Designing a nanobody against cytochrome c

The target is cytochrome c from a Saprospiraceae bacterium: MHSKFKSGIGVLVVLLFMISCGEKKKSVNVGKVVYTQNCQLCHGVDGKLGLNGSKDLTKSELTLSQRIEIISNGKNAMTPFRNILSKKEIEAVAGYTLTLVQQK

The starting nanobody is: QVQLQESGGGLVQAGGSLRLSCAASGSGITVNIMGWYRQAPGKLRELVAAIETSGKTDYADSVKGRFTISRDNAKNTVYLQMNSLKAEDTAVYYCNALIRSRGRYGLYWGQGTQVTVSS

Backbone model:
């Protein structure tokens, strides 16, 4: 029996659990948390608030990649977040804002 | 340096009132939208109320009719009048503001003030 047998099994199990356990659930939860802390003041809990001239996110036709670009780089009074949030956090919150469109 | 400083937290009996204040300070700043968040133990931080420089406001459903946000633009200060307090209002309350400094907007947080509502 080869000792290498144990190492191969252990690596596969770890990889399967990491893939299974969570990317989709954690990504959605992270997106909502980031939104609450960084976006909700101006955009509101449901994305419809127009405080400070902000856009109604429920009516936005922007794609995921366009939302990522605006969040990363800023636009007008909206501050750039690329130096405040990680790339994964920006992707997560951009995805969360798409769910606000679907709530209508 | 841009700073937000909360005050006015404390211990109060259910049904009572508290008034929170948050002052923004810094050289050459323009303070835009201001608001209050809260975080109860083991819960996510949530928006309580927001106010524009114009005085336009928004409130979380859980506080409508009980809490009133207001501001003094000359003092760069936001207030939260909290009436008819409930045990569920126990949290750390955080000031949050959009502030322009040196030609750029930034989102700033205070350090928080504890509000505890006893039965």

The site combines a target helix bearing Gln37, Asn38 and Leu41 with loops around Leu49–Asn52 and Ala77–Phe81. The binder's framework meets the helix, CDR1 and CDR2 meet the first loop, and CDR3 reaches the second. Numbering is sequential along each chain, and all mutations are in the binder. Every structure and binding effect here is predicted by computer rather than measured. Each design modifies the incumbent, the best sequence so far.

Q: What does Glu52→Asp do?

A: Predicted affinity is essentially unchanged, so the starting sequence remains the incumbent. Either acid at this CDR2 position rests against target Leu51 and hydrogen-bonds to the backbone of target Asn52. Binder Tyr105 gains contact with target Thr79, to no evident benefit.

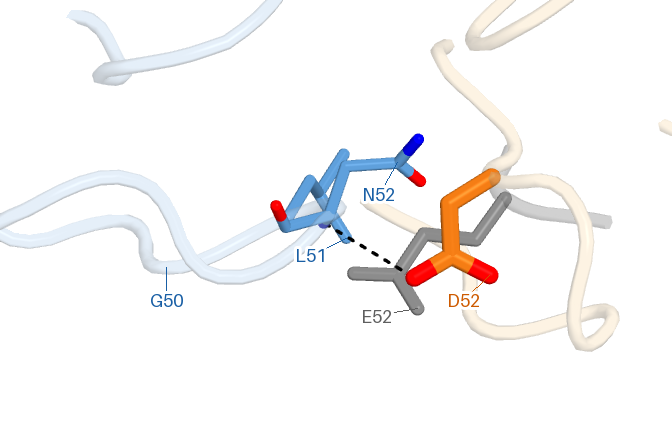
Glu52→Asp beside target Leu51 and Asn52, with the old side chain gray, the new one orange and target residues blue. Throughout, dashed lines are the polar contacts of just the one model drawn; some don't hold up in repeat predictions, and the text doesn't count them.

Q: How does Asp58→Glu/Ala97→Met/Leu98→Ile fare?

A: It is predicted to weaken binding and is dropped. Originally, CDR2's Asp58 lies against target Leu49, while in CDR3 Ala97 has no steady partner and Leu98 grazes target Asn52 and Ala77. The mutant cannot be placed reliably, leaving the cause open.

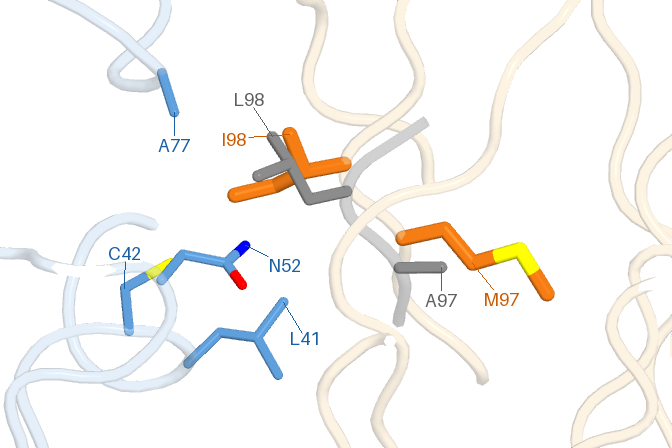
Leu98→Ile and Ala97→Met near target Leu41, Asn52 and Ala77.

Q: What about Glu52→Leu/Asp58→Leu/Asn96→Leu?

A: Predicted affinity decreases, and the incumbent stays. Three polar side chains, near target Leu51, Leu49 and Leu41 respectively, become hydrophobic. Leucine cannot reproduce their side-chain hydrogen bonding, but the modelled arrangement is uncertain and no single mutation can be blamed.

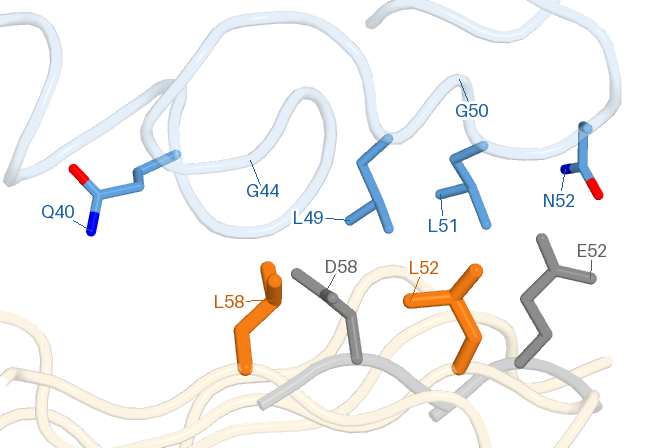
Glu52→Leu and Asp58→Leu near target Leu49, Leu51 and Asn52.

Q: Does Asn32→Gln matter?

A: Predicted affinity holds level, and Asn32 is retained. This CDR1 asparagine hydrogen-bonds to target Asn52. Glutamine offers the same amide on a longer arm, but its contacts cannot be assigned with confidence.

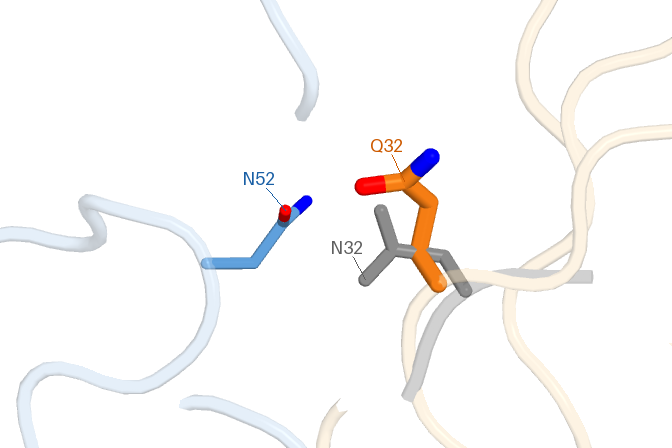
Asn32→Gln beside target Asn52.

Q: What follows from Asn96→Arg?

A: Predicted affinity increases, making this the incumbent. Asparagine at this CDR3 position only brushes target Leu41, whereas arginine hydrogen-bonds to target Asn38 and the Gln37 backbone. Its reach and multiple donors probably suit the helix's oxygen atoms. Binder Tyr37 also settles against target Gln37, moving a backbone hydrogen bond there from target Leu41.

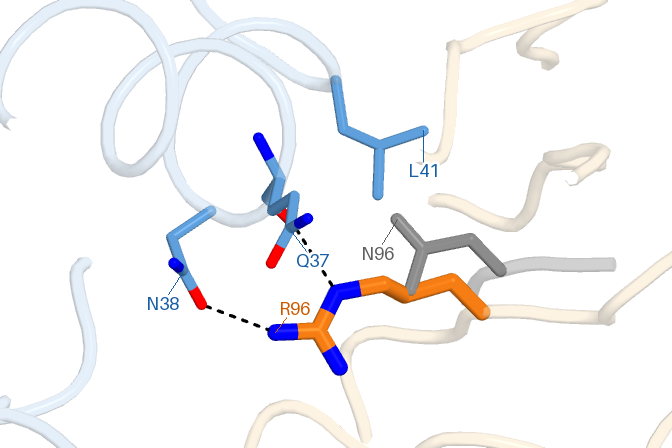
Asn96→Arg with target Gln37, Asn38 and Leu41.

Q: How does Leu107→Gln compare?

A: Binding is predicted to stay about the same, so leucine remains. CDR3 trades packing against target Asn38 and Phe81 for a hydrogen bond to the Asn38 backbone. Among other shifts, binder Arg96 loses its bond to that asparagine, so gains and losses may cancel.

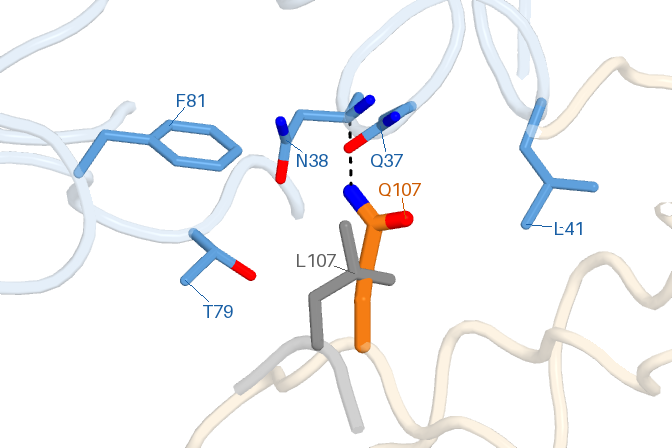
Leu107→Gln near target Asn38 and Phe81.

Q: What does Glu52→Asp/Leu98→Gln/Tyr105→Asn do?

A: Predicted affinity increases greatly, and all three mutations enter the incumbent. In CDR3, Gln98 replaces leucine's marginal contacts with hydrogen bonds to target Thr79 and the Ala77 backbone. Tyr105 lay against target Ala77 and bonded to Thr79 through its own backbone; Asn105 instead bonds to the Ala77 backbone and lies against Thr79.

In CDR2, where the previous incumbent's Glu52 meets only target Leu51, Asp52 adds packing and a hydrogen bond to the backbone of target Asn52. That asparagine also gains hydrogen bonds from binder Thr53 and contact with binder Ile33. Both target loops appear to welcome polar partners, though this design cannot divide the credit.

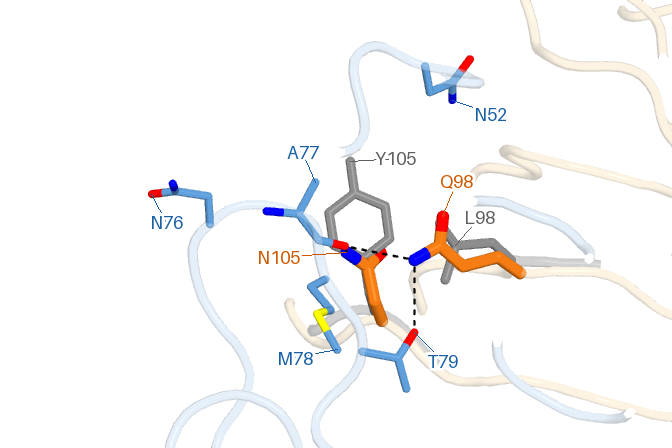
Tyr105→Asn and Leu98→Gln with target Asn52, Ala77 and Thr79.

Q: What happens with Met34→Asn/Lys56→Trp/Gln98→Tyr?

A: Predicted affinity decreases sharply, and the set is discarded. CDR1 position 34 hardly reaches target Leu41 either way. In CDR2, tryptophan lies against target Leu49 and Leu51 but forfeits lysine's hydrogen bond to the Leu49 backbone. Tyr98 bonds to the backbones of target Ala77 and Thr79, while binder Tyr37, Asp52 and Thr53 each lose an interaction. Any of these changes could contribute.

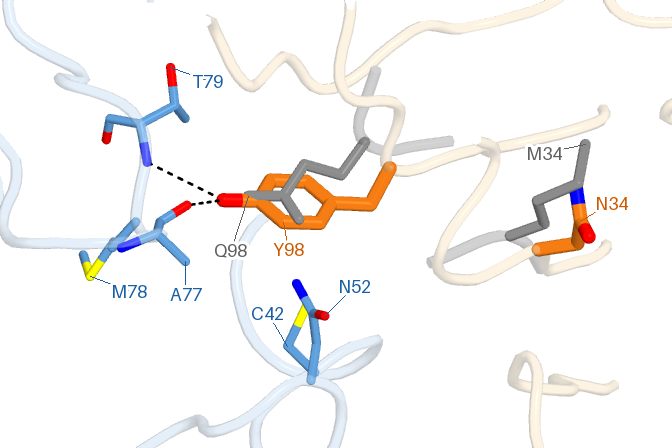
Gln98→Tyr and Met34→Asn near target Cys42, Ala77 and Thr79.

Q: And Asp58→Ile?

A: This is predicted to weaken binding greatly, so aspartate stays. Both residues touch target Leu49, but binder Lys56 loses its bond to that residue's backbone, and target Leu41 exchanges binder Leu47 for Ala50. A branched hydrophobic group may disturb its neighbors here.

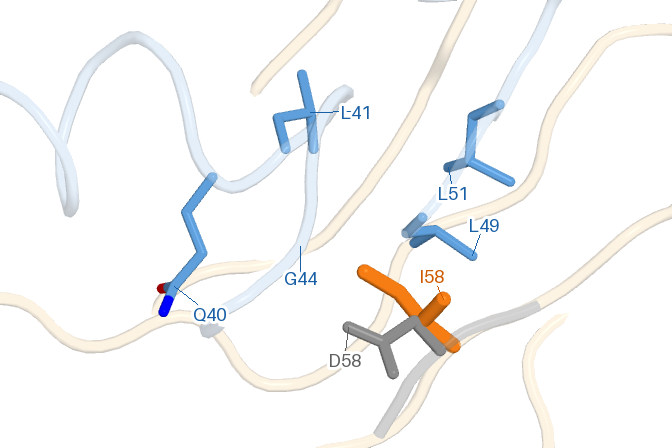
Asp58→Ile near target Leu41, Leu49 and Leu51.

Q: What is the effect of Gly106→Ala?

A: Predicted affinity decreases, and glycine is kept. Either residue at this CDR3 position only skims target Thr79, so the contacts do not explain the loss.

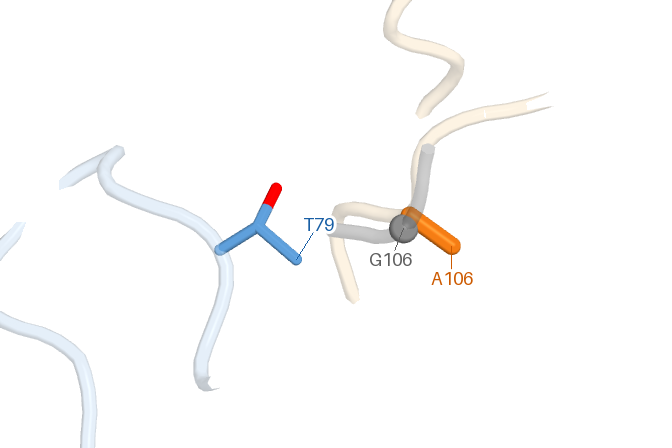
Gly106→Ala beside target Thr79.

Q: How does Ile33→Thr/Asp58→Glu/Asn105→Ser fare?

A: The trio is predicted to weaken binding and is set aside. In CDR1, Thr33 keeps isoleucine's contacts with target Leu41, Cys42 and Leu51 and now hydrogen-bonds to target Asn52. Glu58 still meets target Leu49, and Ser105 bonds to target Thr79 instead of the Ala77 backbone. A hydroxyl among leucines may be costly, but its effect is not isolated.

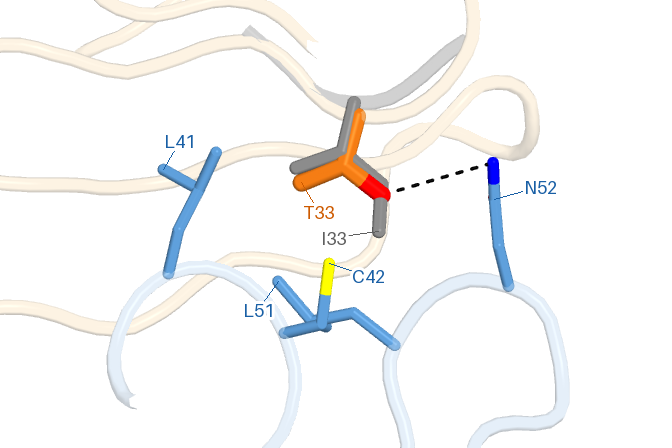
Ile33→Thr among target Leu41, Cys42, Leu51 and Asn52.

Q: What does the reversal Asp52→Glu do?

A: Predicted affinity decreases, so Asp52 stays. Glutamate still touches target Leu51, but target Asn52 loses its contacts with binder positions 33, 52 and 53. The shorter acid seems to let these residues gather around it. Since the two acids tie in the starting sequence, that advantage apparently depends on the other mutations.

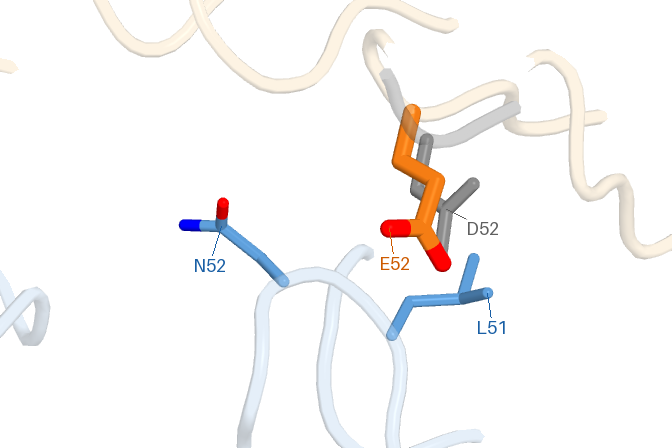
Asp52→Glu beside target Leu51 and Asn52.

Q: What about Gln98→Tyr alone?

A: Weaker binding is predicted, and glutamine remains. Tyrosine bonds to the backbones of target Ala77 and Thr79 and rests on Thr79, yet binder Ile33, Asp52 and Thr53 each lose an interaction with target Asn52. The ring may fit one loop at the other's expense.

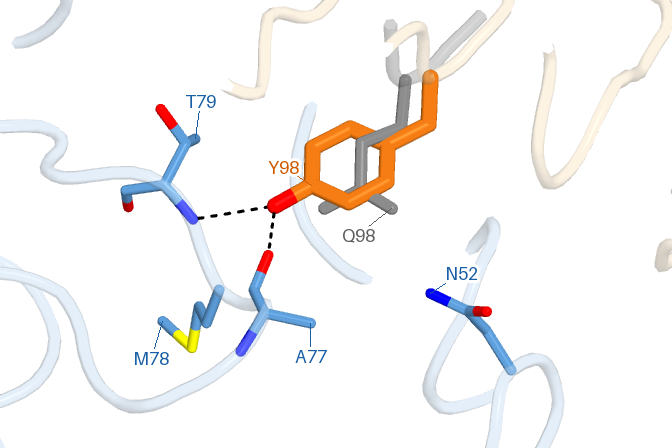
Gln98→Tyr with target Asn52, Ala77 and Thr79.

Q: What follows from Leu107→Phe?

A: Predicted affinity decreases steeply, leaving the incumbent in place. Phenylalanine keeps contact with target Phe81 and reaches Leu41 and Thr79, but leaves Asn38; binder Ile33 also parts from target Asn52. Given that glutamine is tolerated earlier, the rigid ring's bulk is a plausible cause.

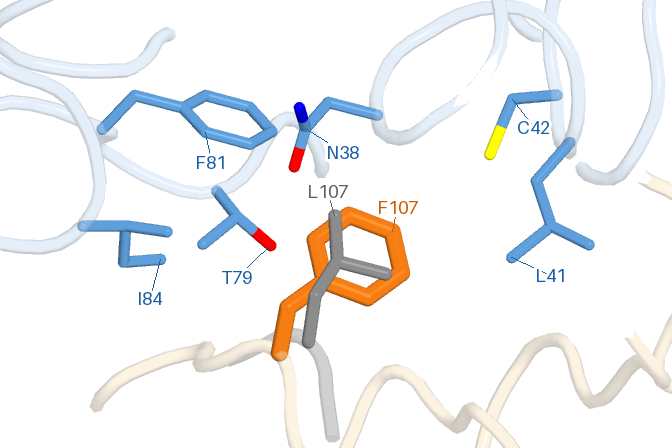
Leu107→Phe among target Asn38, Leu41, Thr79 and Phe81.

Q: How does Gly106→Thr compare?

A: Predicted affinity scarcely moves, and glycine stays. Threonine adds a faint touch on target Ile84 to that on Thr79. Its tolerance argues against blaming alanine's result on crowding or a strict need for glycine.

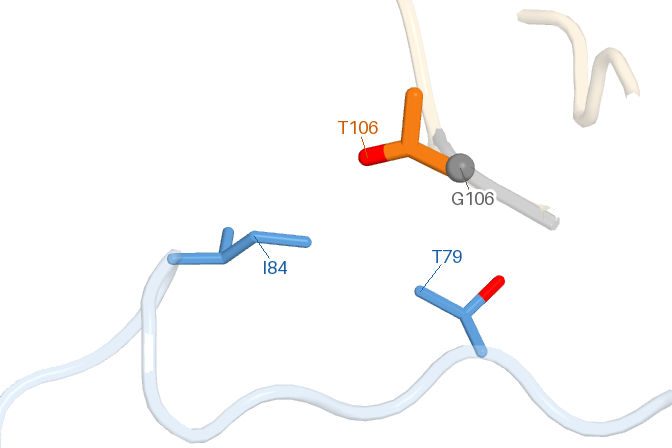
Gly106→Thr near target Thr79 and Ile84.

Q: What happens with Ile33→Val?

A: The mutation is predicted to strengthen binding and joins the incumbent. Valine preserves the contacts with target Leu41, Cys42, Leu51 and Asn52, while binder Thr53 gains packing against that asparagine. Losing one carbon may allow a closer fit while keeping the patch hydrophobic.

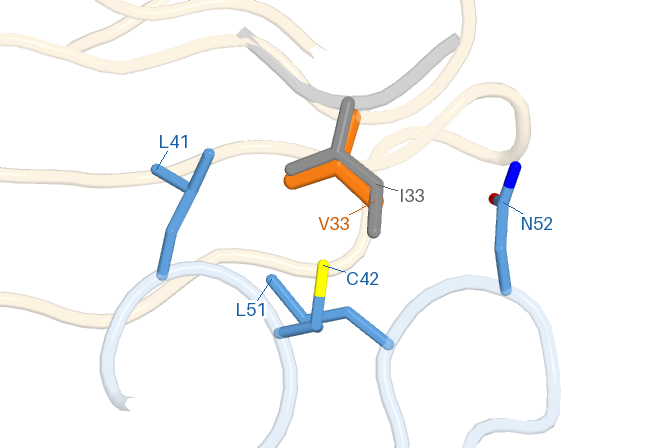
Ile33→Val among target Leu41, Cys42, Leu51 and Asn52.

Q: Does Asp58→Gly matter?

A: Predicted affinity is about equal, so aspartate is retained. Contact with target Leu49 fades, and some interactions with target Gln37 and Asn52 disappear. Perhaps in compensation, binder Ala50 meets target Leu41 and binder Gln98 bonds to target Asn52. The acid looks dispensable, suggesting that isoleucine's penalty comes from what it adds.

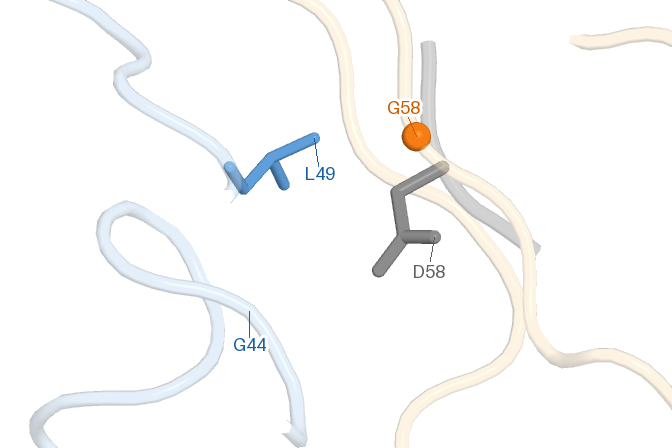
Asp58→Gly near target Gly44 and Leu49.

Q: What does Asp52→Tyr do?

A: It is predicted to weaken binding severely and is rejected. Tyrosine lies against target Leu49 and Leu51 and bonds to the Leu41 backbone, but abandons target Asn52, which also loses binder Val33's contact and Thr53's hydrogen bonds. As with glutamate, a larger residue appears to break up this cluster.

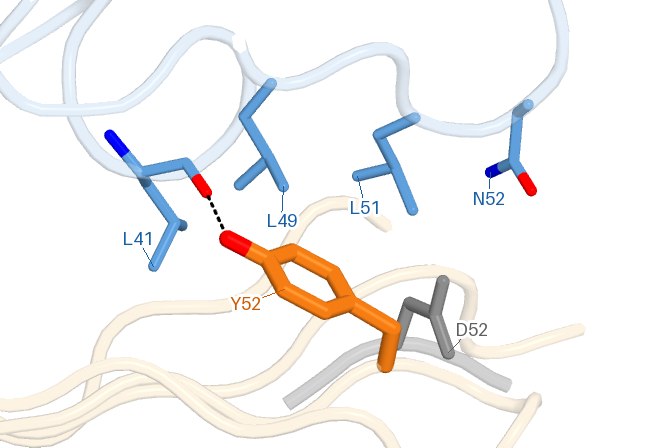
Asp52→Tyr with target Leu41, Leu49, Leu51 and Asn52.

The best design overall carries Ile33→Val/Glu52→Asp/Asn96→Arg/Leu98→Gln/Tyr105→Asn, with a confidently modelled interface and far higher predicted affinity than the start: QVQLQESGGGLVQAGGSLRLSCAASGSGITVNVMGWYRQAPGKLRELVAAIDTSGKTDYADSVKGRFTISRDNAKNTVYLQMNSLKAEDTAVYYCRAQIRSRGRNGLYWGQGTQVTVSS

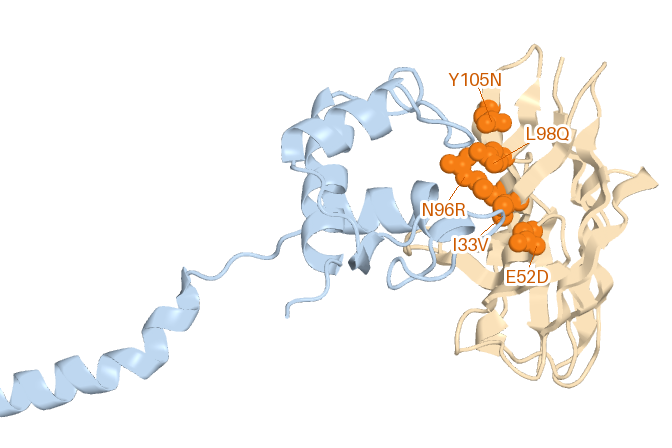
The final complex, with the target pale blue, the binder pale orange and mutated side chains as orange spheres.

Against this target, the predictions favor a binder that holds the helix and both loops together. At the helix, they favor a long hydrogen-bond donor, Arg96, supported by framework Tyr37, Leu44 and Leu47. Around target Leu51 and Asn52, they favor small hydrophobic Val33, short Asp52 and hydrogen-bonding Thr53, with Lys56 reaching the target Leu49 backbone. At target Ala77 and Thr79, the preferred design uses the amides Gln98 and Asn105, though the latter is never tested alone. The predictions argue against aromatic rings at binder positions 52, 98 and 107, isoleucine at 58 and alanine at 106. Extra bulk is especially disfavored when it costs the contacts around target Asn52.